The target is a bacterial protein annotated as a peroxiredoxin.

Target sequence: MAKKLIIIMVNTDPRNGEELGAPFFQATVAAAMDYEVDVVCTATSGQLMKKGFAEKLVVKPGSPKTVYDFIKDAHEAGAKFYCCSPNLDLFDMTADDLIPECEGIVGGAKVMEDIMEDDDVRVLTY

The starting design is a 66-residue minibinder: GILEEFLEDSEFRRAVRDVVRIHRRGKAKNLRALARALLYWAAYYAGGDEEDVEEAVDELEEELQQ

The predicted pose of the binder on its target:
């Protein structure tokens, strides 16, 4: 039985709010069920780890709950968030720009090692 | 209470059953976070707001007390 879920966020357009709800829902549920959960924000989704970005977004127009609120919910449930290292250059970010819920920066080699060297890992991509 | 009002909705009823099942299997490390996550969208589409979700979560936790 898998003990760890890795969610890879790829090419998620923040303006398409419905796409942003599912990954954080899955992260929260899995973490709440005592599975290890890593959320790796890559490509355009790396902006979600930048201070000030996700708090201005909603999943559904008119909802009082922001995307940052969903990130906080997932983190409170135990999910660990990472920003992919190329995103820092792509979006002119430094490590100081990352939200406090972000565990850190990760490279593609580390992610691939986690996926390929551990039989107890499952992967979802968004 | 609020649970009974929303249980008329089939998707909300399914979400509640999932919370209860996971809890009784001993797989809900954080029962409140699990319930909030599973009930939020079901309640929202059934016409509830965030206060209704929090109240439903409170009621469900009380019912699952032993």
């Amino acid at each position: 039985m898998a003990k760890k879920l890795i969610i890879i966020m790829v090419n998620t357009d923040p303006r398409n709010g419905e796409e942003l709800g599912a990954p954080f829902f899955q992260a929260t549920v899995a973490a709440a069920m005592d599975y290890e959960v890593d959320v790796v924000c890559t490509a355009t989704s790396g902006q979600l780890m930048k201070k000030g970005f996700a708090e201005k977004l909603v999943v559904k127009p008119g909802s009082p709950k922001t995307v940052y609120d969903f990130i906080k919910d997932a983190h409170e449930a135990g999910a660990k968030f990472y920003c992919c290292s190329p995103n820092l250059d792509l979006f002119d970010m430094t490590a100081d720009d990352l939200i406090p819920e972000c565990e850190g920066i990760v490279g593609g080699a580390k992610v691939m090692e986690d996926i390929m060297e551990d039989d107890d890992v499952r992967v979802l991509t968004y | 209470g609020i649970l009974e009002e929303f249980l008329e909705d089939s998707e909300f009823r399914r979400a509640v059953r999932d919370v209860v099942r996971i809890h009784r299997r001993g797989k809900a490390k954080n029962l409140r976070a699990l319930a909030r996550a599973l009930l939020y969208w079901a309640a929202y589409y059934a016409g509830g707001d965030e206060e209704d979700v929090e109240e439903a979560v409170d009621e469900l936790e009380e019912e699952l007390q032993q």

The site combines a largely hydrophobic helical stretch of the target (F25, T28, V29, A32, M33), the adjoining D34, and a more polar region running from V59 to A77. The binder meets it mainly with helix 3 and the preceding loop, plus I22 from helix 2. All structures and binding effects described here are computed, not measured.

## Candidate 1: I22V + N30V

I22V + N30V is predicted to weaken binding sharply. In the starting design, binder I22 rests against target M33, and loop residue N30 forms a backbone hydrogen bond with target A32. The variant cannot be placed reliably. Valine shortens the reach at 22 and may suit the loop's shape poorly at 30, but the effects cannot be separated.

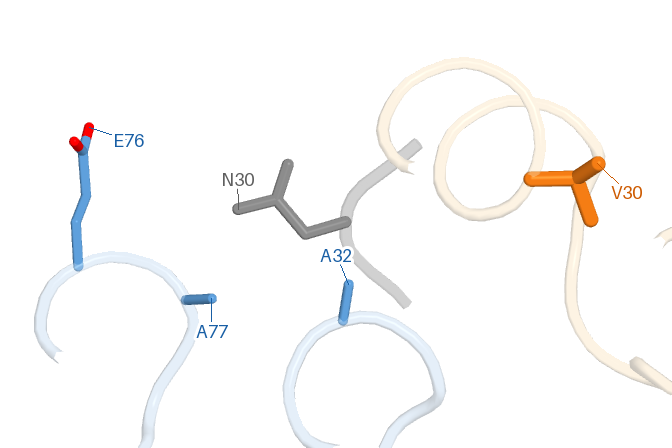
N30V laid onto the earlier design's pose near target A32, E76 and A77, with the old side chain gray, the new one orange and target residues blue. Dashes in these pictures mark polar contacts in a single prediction; the text counts only contacts that most of the models share.

## Candidate 2: D9N

With D9N, predicted binding is essentially unchanged. Neither side chain at this binder loop position makes lasting contact with the target, so removing the charge probably matters little. The starting design remains the running best.

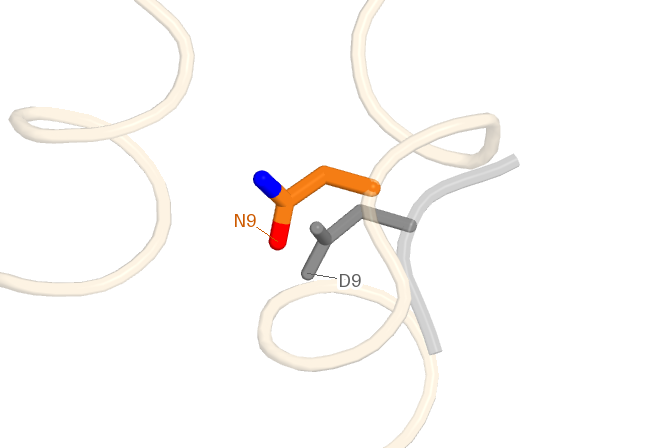
D9N, with no target residue close enough to be drawn.

## Candidate 3: I22K

I22K is less likely to bind, by the model, and its placement is uncertain. A charged, flexible lysine is plausibly a poorer partner than isoleucine for the nonpolar side chain of target M33.

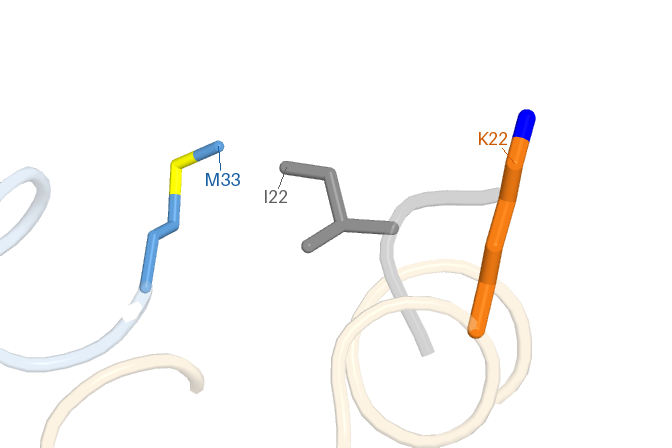
I22K beside target M33.

## Candidate 4: W41R + E50R

W41R + E50R gives a predicted gain and becomes the running best. In helix 3, binder W41 lies against target V59, K60 and F70, whereas R41 lies against F25. In helix 4, E50 has no stable contact, but R50 touches target P64, hydrogen-bonds to its backbone and forms a salt bridge with D69.

Other contacts shift too. Binder R36 pairs with target D73, A37 reaches F25, and Y40 trades S63 and F70 for P64, while L38 loses V29. The new charge pairs may help, though this candidate cannot credit either substitution alone.

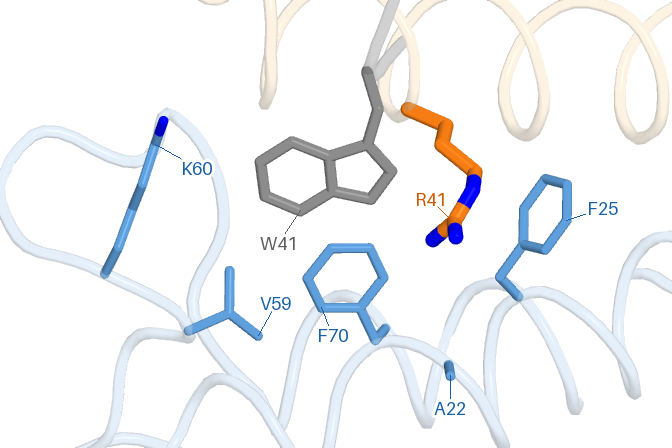
W41R among target A22, F25, V59, K60 and F70.

## Candidate 5: K27V

Predicted affinity decreases greatly with K27V. Binder K27, in the loop before helix 3, only grazes target A32 and M33, yet the variant has no dependable pose. Such light contact does not explain the size of the loss.

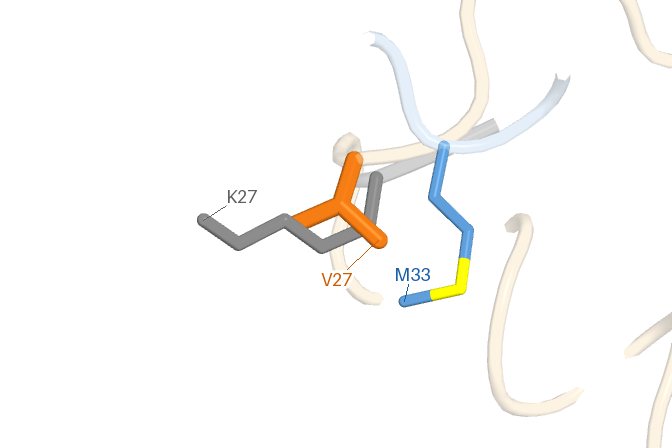
K27V near target M33.

## Candidate 6: L34V + R50K

L34V + R50K brings a large predicted loss. Binder L34 in helix 3 spans target V29 and A32, while the shorter valine reaches only A32. K50 keeps the positive charge but merely brushes target P64, without the hydrogen bond or the D69 salt bridge. Binder A33 also loses target A77. Either substitution could be responsible.

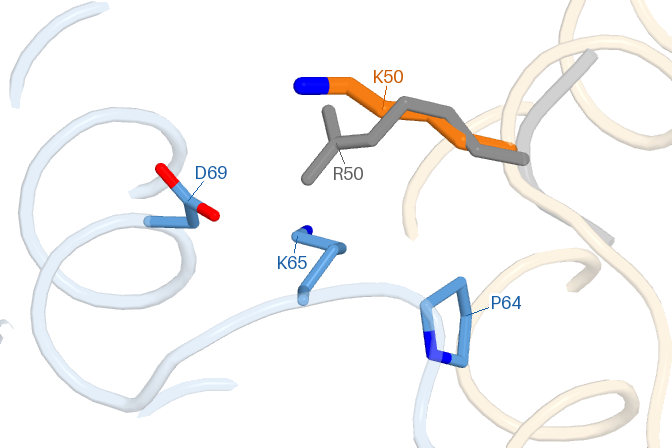
R50K near target P64, K65 and D69.

## Candidate 7: R50Q

R50Q strongly reduces predicted binding. The shorter, neutral glutamine only skims target P64 and K65, giving up the backbone hydrogen bond and the salt bridge to D69. Binder Y40 also loses P64. In this design, the arginine appears to secure that edge of the interface.

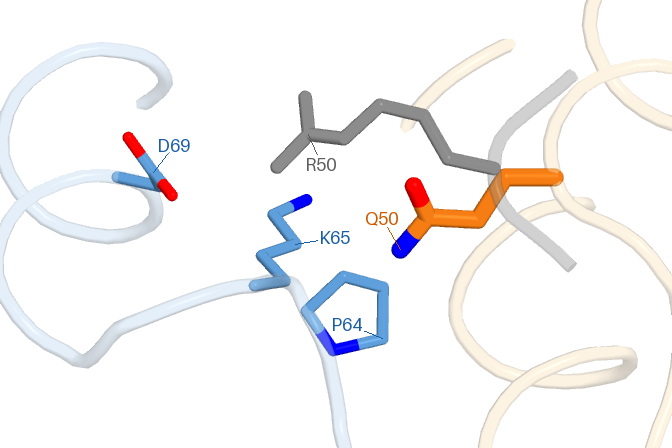
R50Q alongside target P64, K65 and D69.

## Candidate 8: K27Y

K27Y is far less likely to bind, by the model, and no trustworthy pose emerges. An aromatic ring fares as poorly as valine beside target A32 and M33. The binder loop may favor lysine's flexibility or charge, but the contacts leave this open.

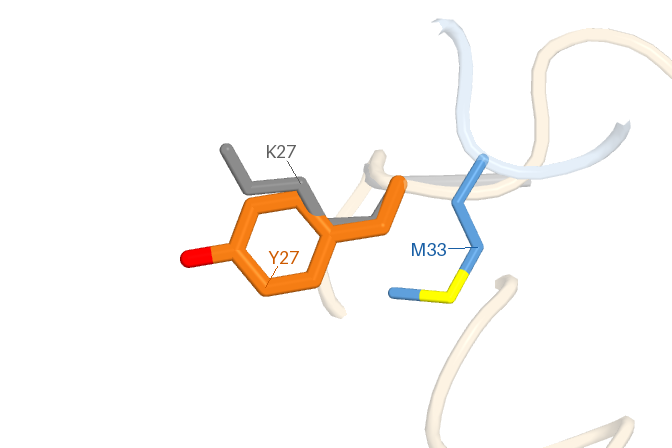
K27Y next to target M33.

## Candidate 9: L38Y

L38Y is predicted to strengthen binding and is carried forward. In the running best, binder L38 in helix 3 touches only target F25. Tyrosine reaches both F25 and V29, and binder K27 now settles against target M33. The larger ring probably covers this hydrophobic surface more fully.

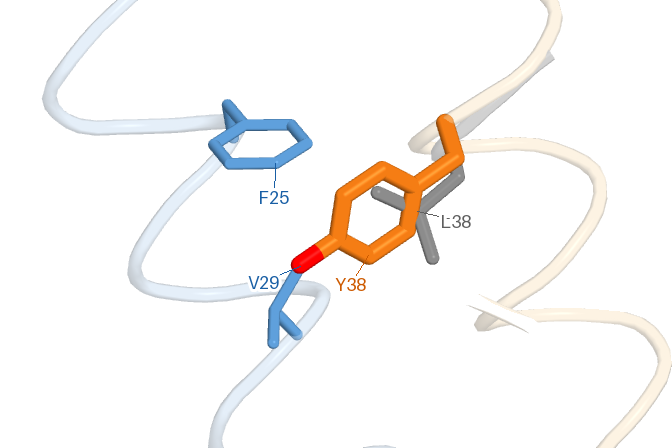
L38Y with target F25 and V29.

## Candidate 10: R50Q

R50Q, now made with Y38 in place, leaves predicted binding about the same and is not kept. As in candidate 7, glutamine gives up the hydrogen bond to target P64 and the salt bridge to D69. Better packing around binder Y38 may make these dispensable, so the value of R50 seems to depend on the rest of the interface.

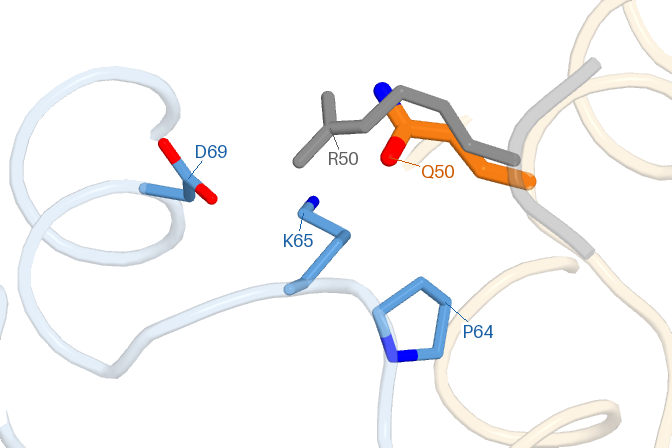
R50Q in the Y38 design, near target P64, K65 and D69.

## Candidate 11: I22R + K29D

With I22R + K29D, predicted affinity decreases steeply. Binder R22 still touches target M33, and D29 keeps the loop's backbone hydrogen bond to target A32. However, the salt bridge from binder K29 to target D34 gives way to neighboring negative charges. Repulsion is a likely cause, though charge at 22 was also unfavorable in candidate 3 and may contribute.

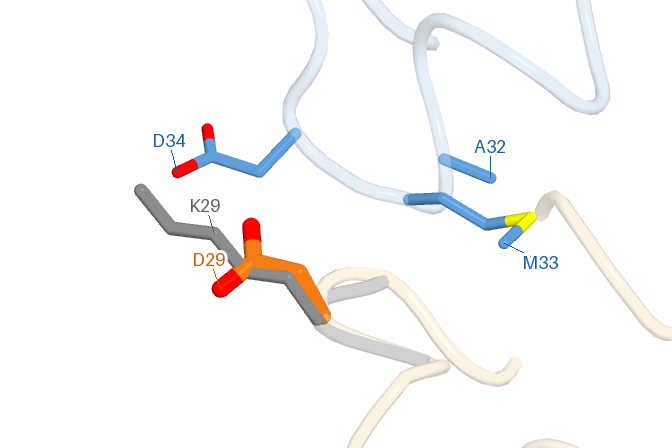
K29D beside target A32, M33 and D34.

## Candidate 12: L34K

L34K is predicted to weaken binding severely, and the model cannot settle on a pose. Binder L34 fits against target V29 and A32, which offer no partner for a charge. Burying lysine there is probably costly.

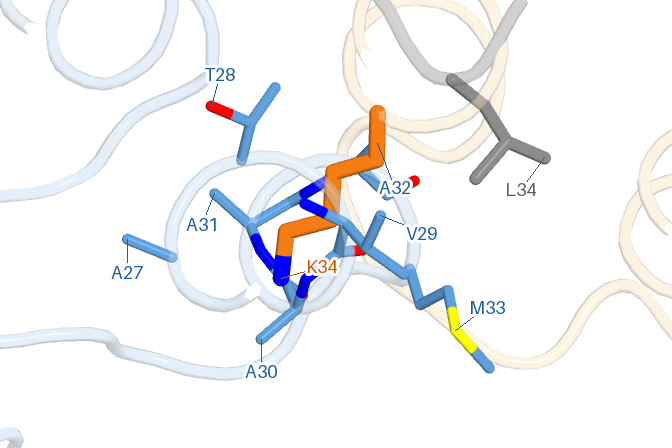
L34K laid onto the earlier design's pose, by target residues A27 through M33.

## Candidate 13: R41L

Predicted binding is reduced by R41L. Both binder side chains touch target F25, and the only other change is that binder R36 is no longer close to the like-charged target K65. These contacts do not explain the loss, though arginine's length or its ability to stack on an aromatic ring might.

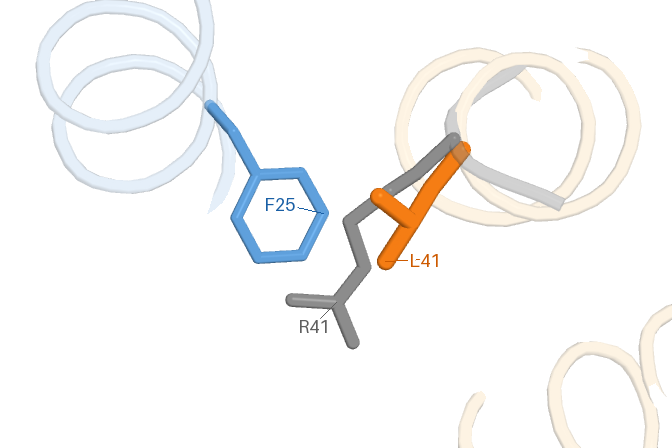
R41L against target F25.

## Candidate 14: Y44L

Y44L is more likely to bind, by the model, and becomes the running best. Binder Y44 in helix 3 touches target V59 and K60, with a hydrogen bond involving the backbone at K60. Leucine gives up K60 and nestles against V59 and F70. A snug nonpolar fit seems to be worth more here than that hydrogen bond.

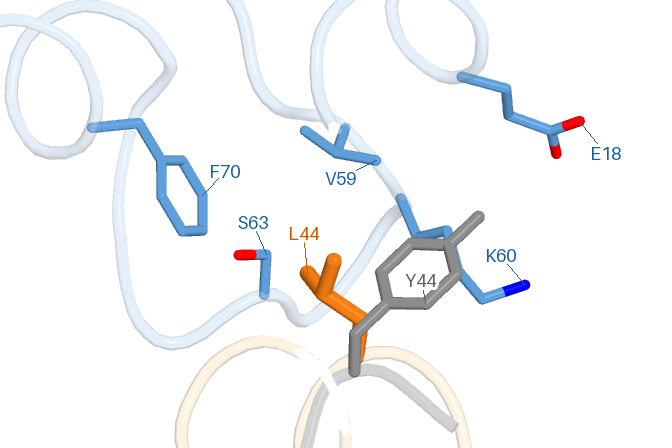
Y44L among target E18, V59, K60, S63 and F70.

## Candidate 15: A37S + L44Q

A37S + L44Q produces a large predicted loss. The partners stay the same: binder S37 meets target F25 and T28, and Q44 meets V59 and F70. Binder A43 even gains contact with target P64. Both substitutions put polar groups against mostly nonpolar surface, which probably costs hydration without repayment, but their shares are unknown.

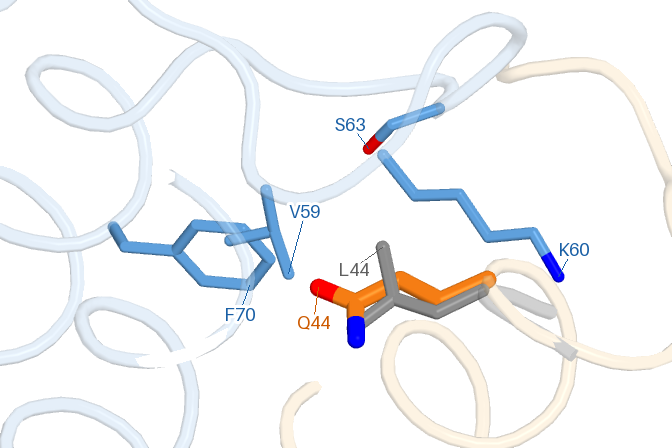
L44Q near target V59, K60, S63 and F70.

## Candidate 16: A28L

A28L is predicted to weaken binding. Binder A28, in the loop, has only faint contact with target A32. Leucine reaches target M33, but binder K27 loses its own contact there. The bulkier residue may displace its neighbor or disturb the loop.

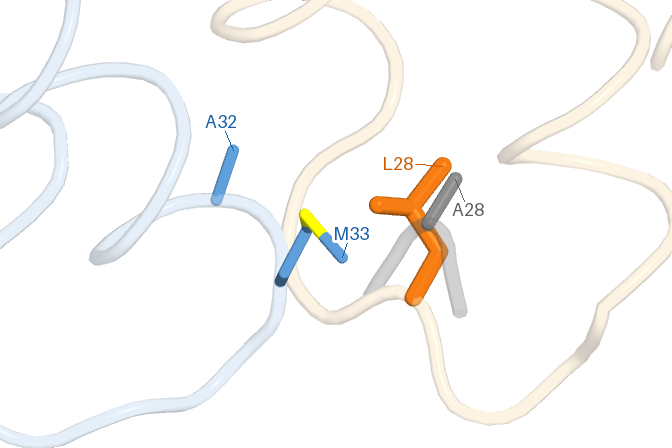
A28L beside target A32 and M33.

## The final design and what the target wants

The best design overall is candidate 14, which carries W41R + E50R + L38Y + Y44L. Its modelled interface is confident, and its predicted binding is much improved over the start.

Final sequence: GILEEFLEDSEFRRAVRDVVRIHRRGKAKNLRALARAYLYRAALYAGGDREDVEEAVDELEEELQQ

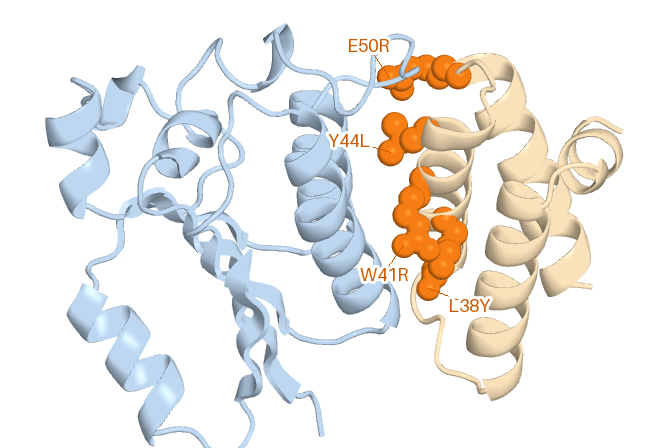
The whole final complex, with the target pale blue, the binder pale orange and the side chains that differ from the start as orange spheres.

The predictions favor a largely nonpolar face on binder helix 3: leucine at 34 against target V29 and A32, alanine at 37 against F25 and T28, tyrosine at 38 across F25 and V29, and leucine at 44 against V59 and F70. At 41, arginine is preferred to leucine beside target F25.

On one flank, the model favors isoleucine at binder 22 and lysine at 27 beside target M33, a small residue at 28, and a loop that lets K29 and N30 form backbone hydrogen bonds with target A32. On the other, binder Y40 lies along target P64 and K65, while R36 and R50 pair with target D73 and D69. R50 appears to matter less once Y38 is present.

The predictions argue against charge at binder 22 or 34, valine or tyrosine at 27, and added bulk at 28. With less certainty, since these were tested only in pairs, they also disfavor an acidic residue facing target D34 and polar side chains at binder 37 and 44.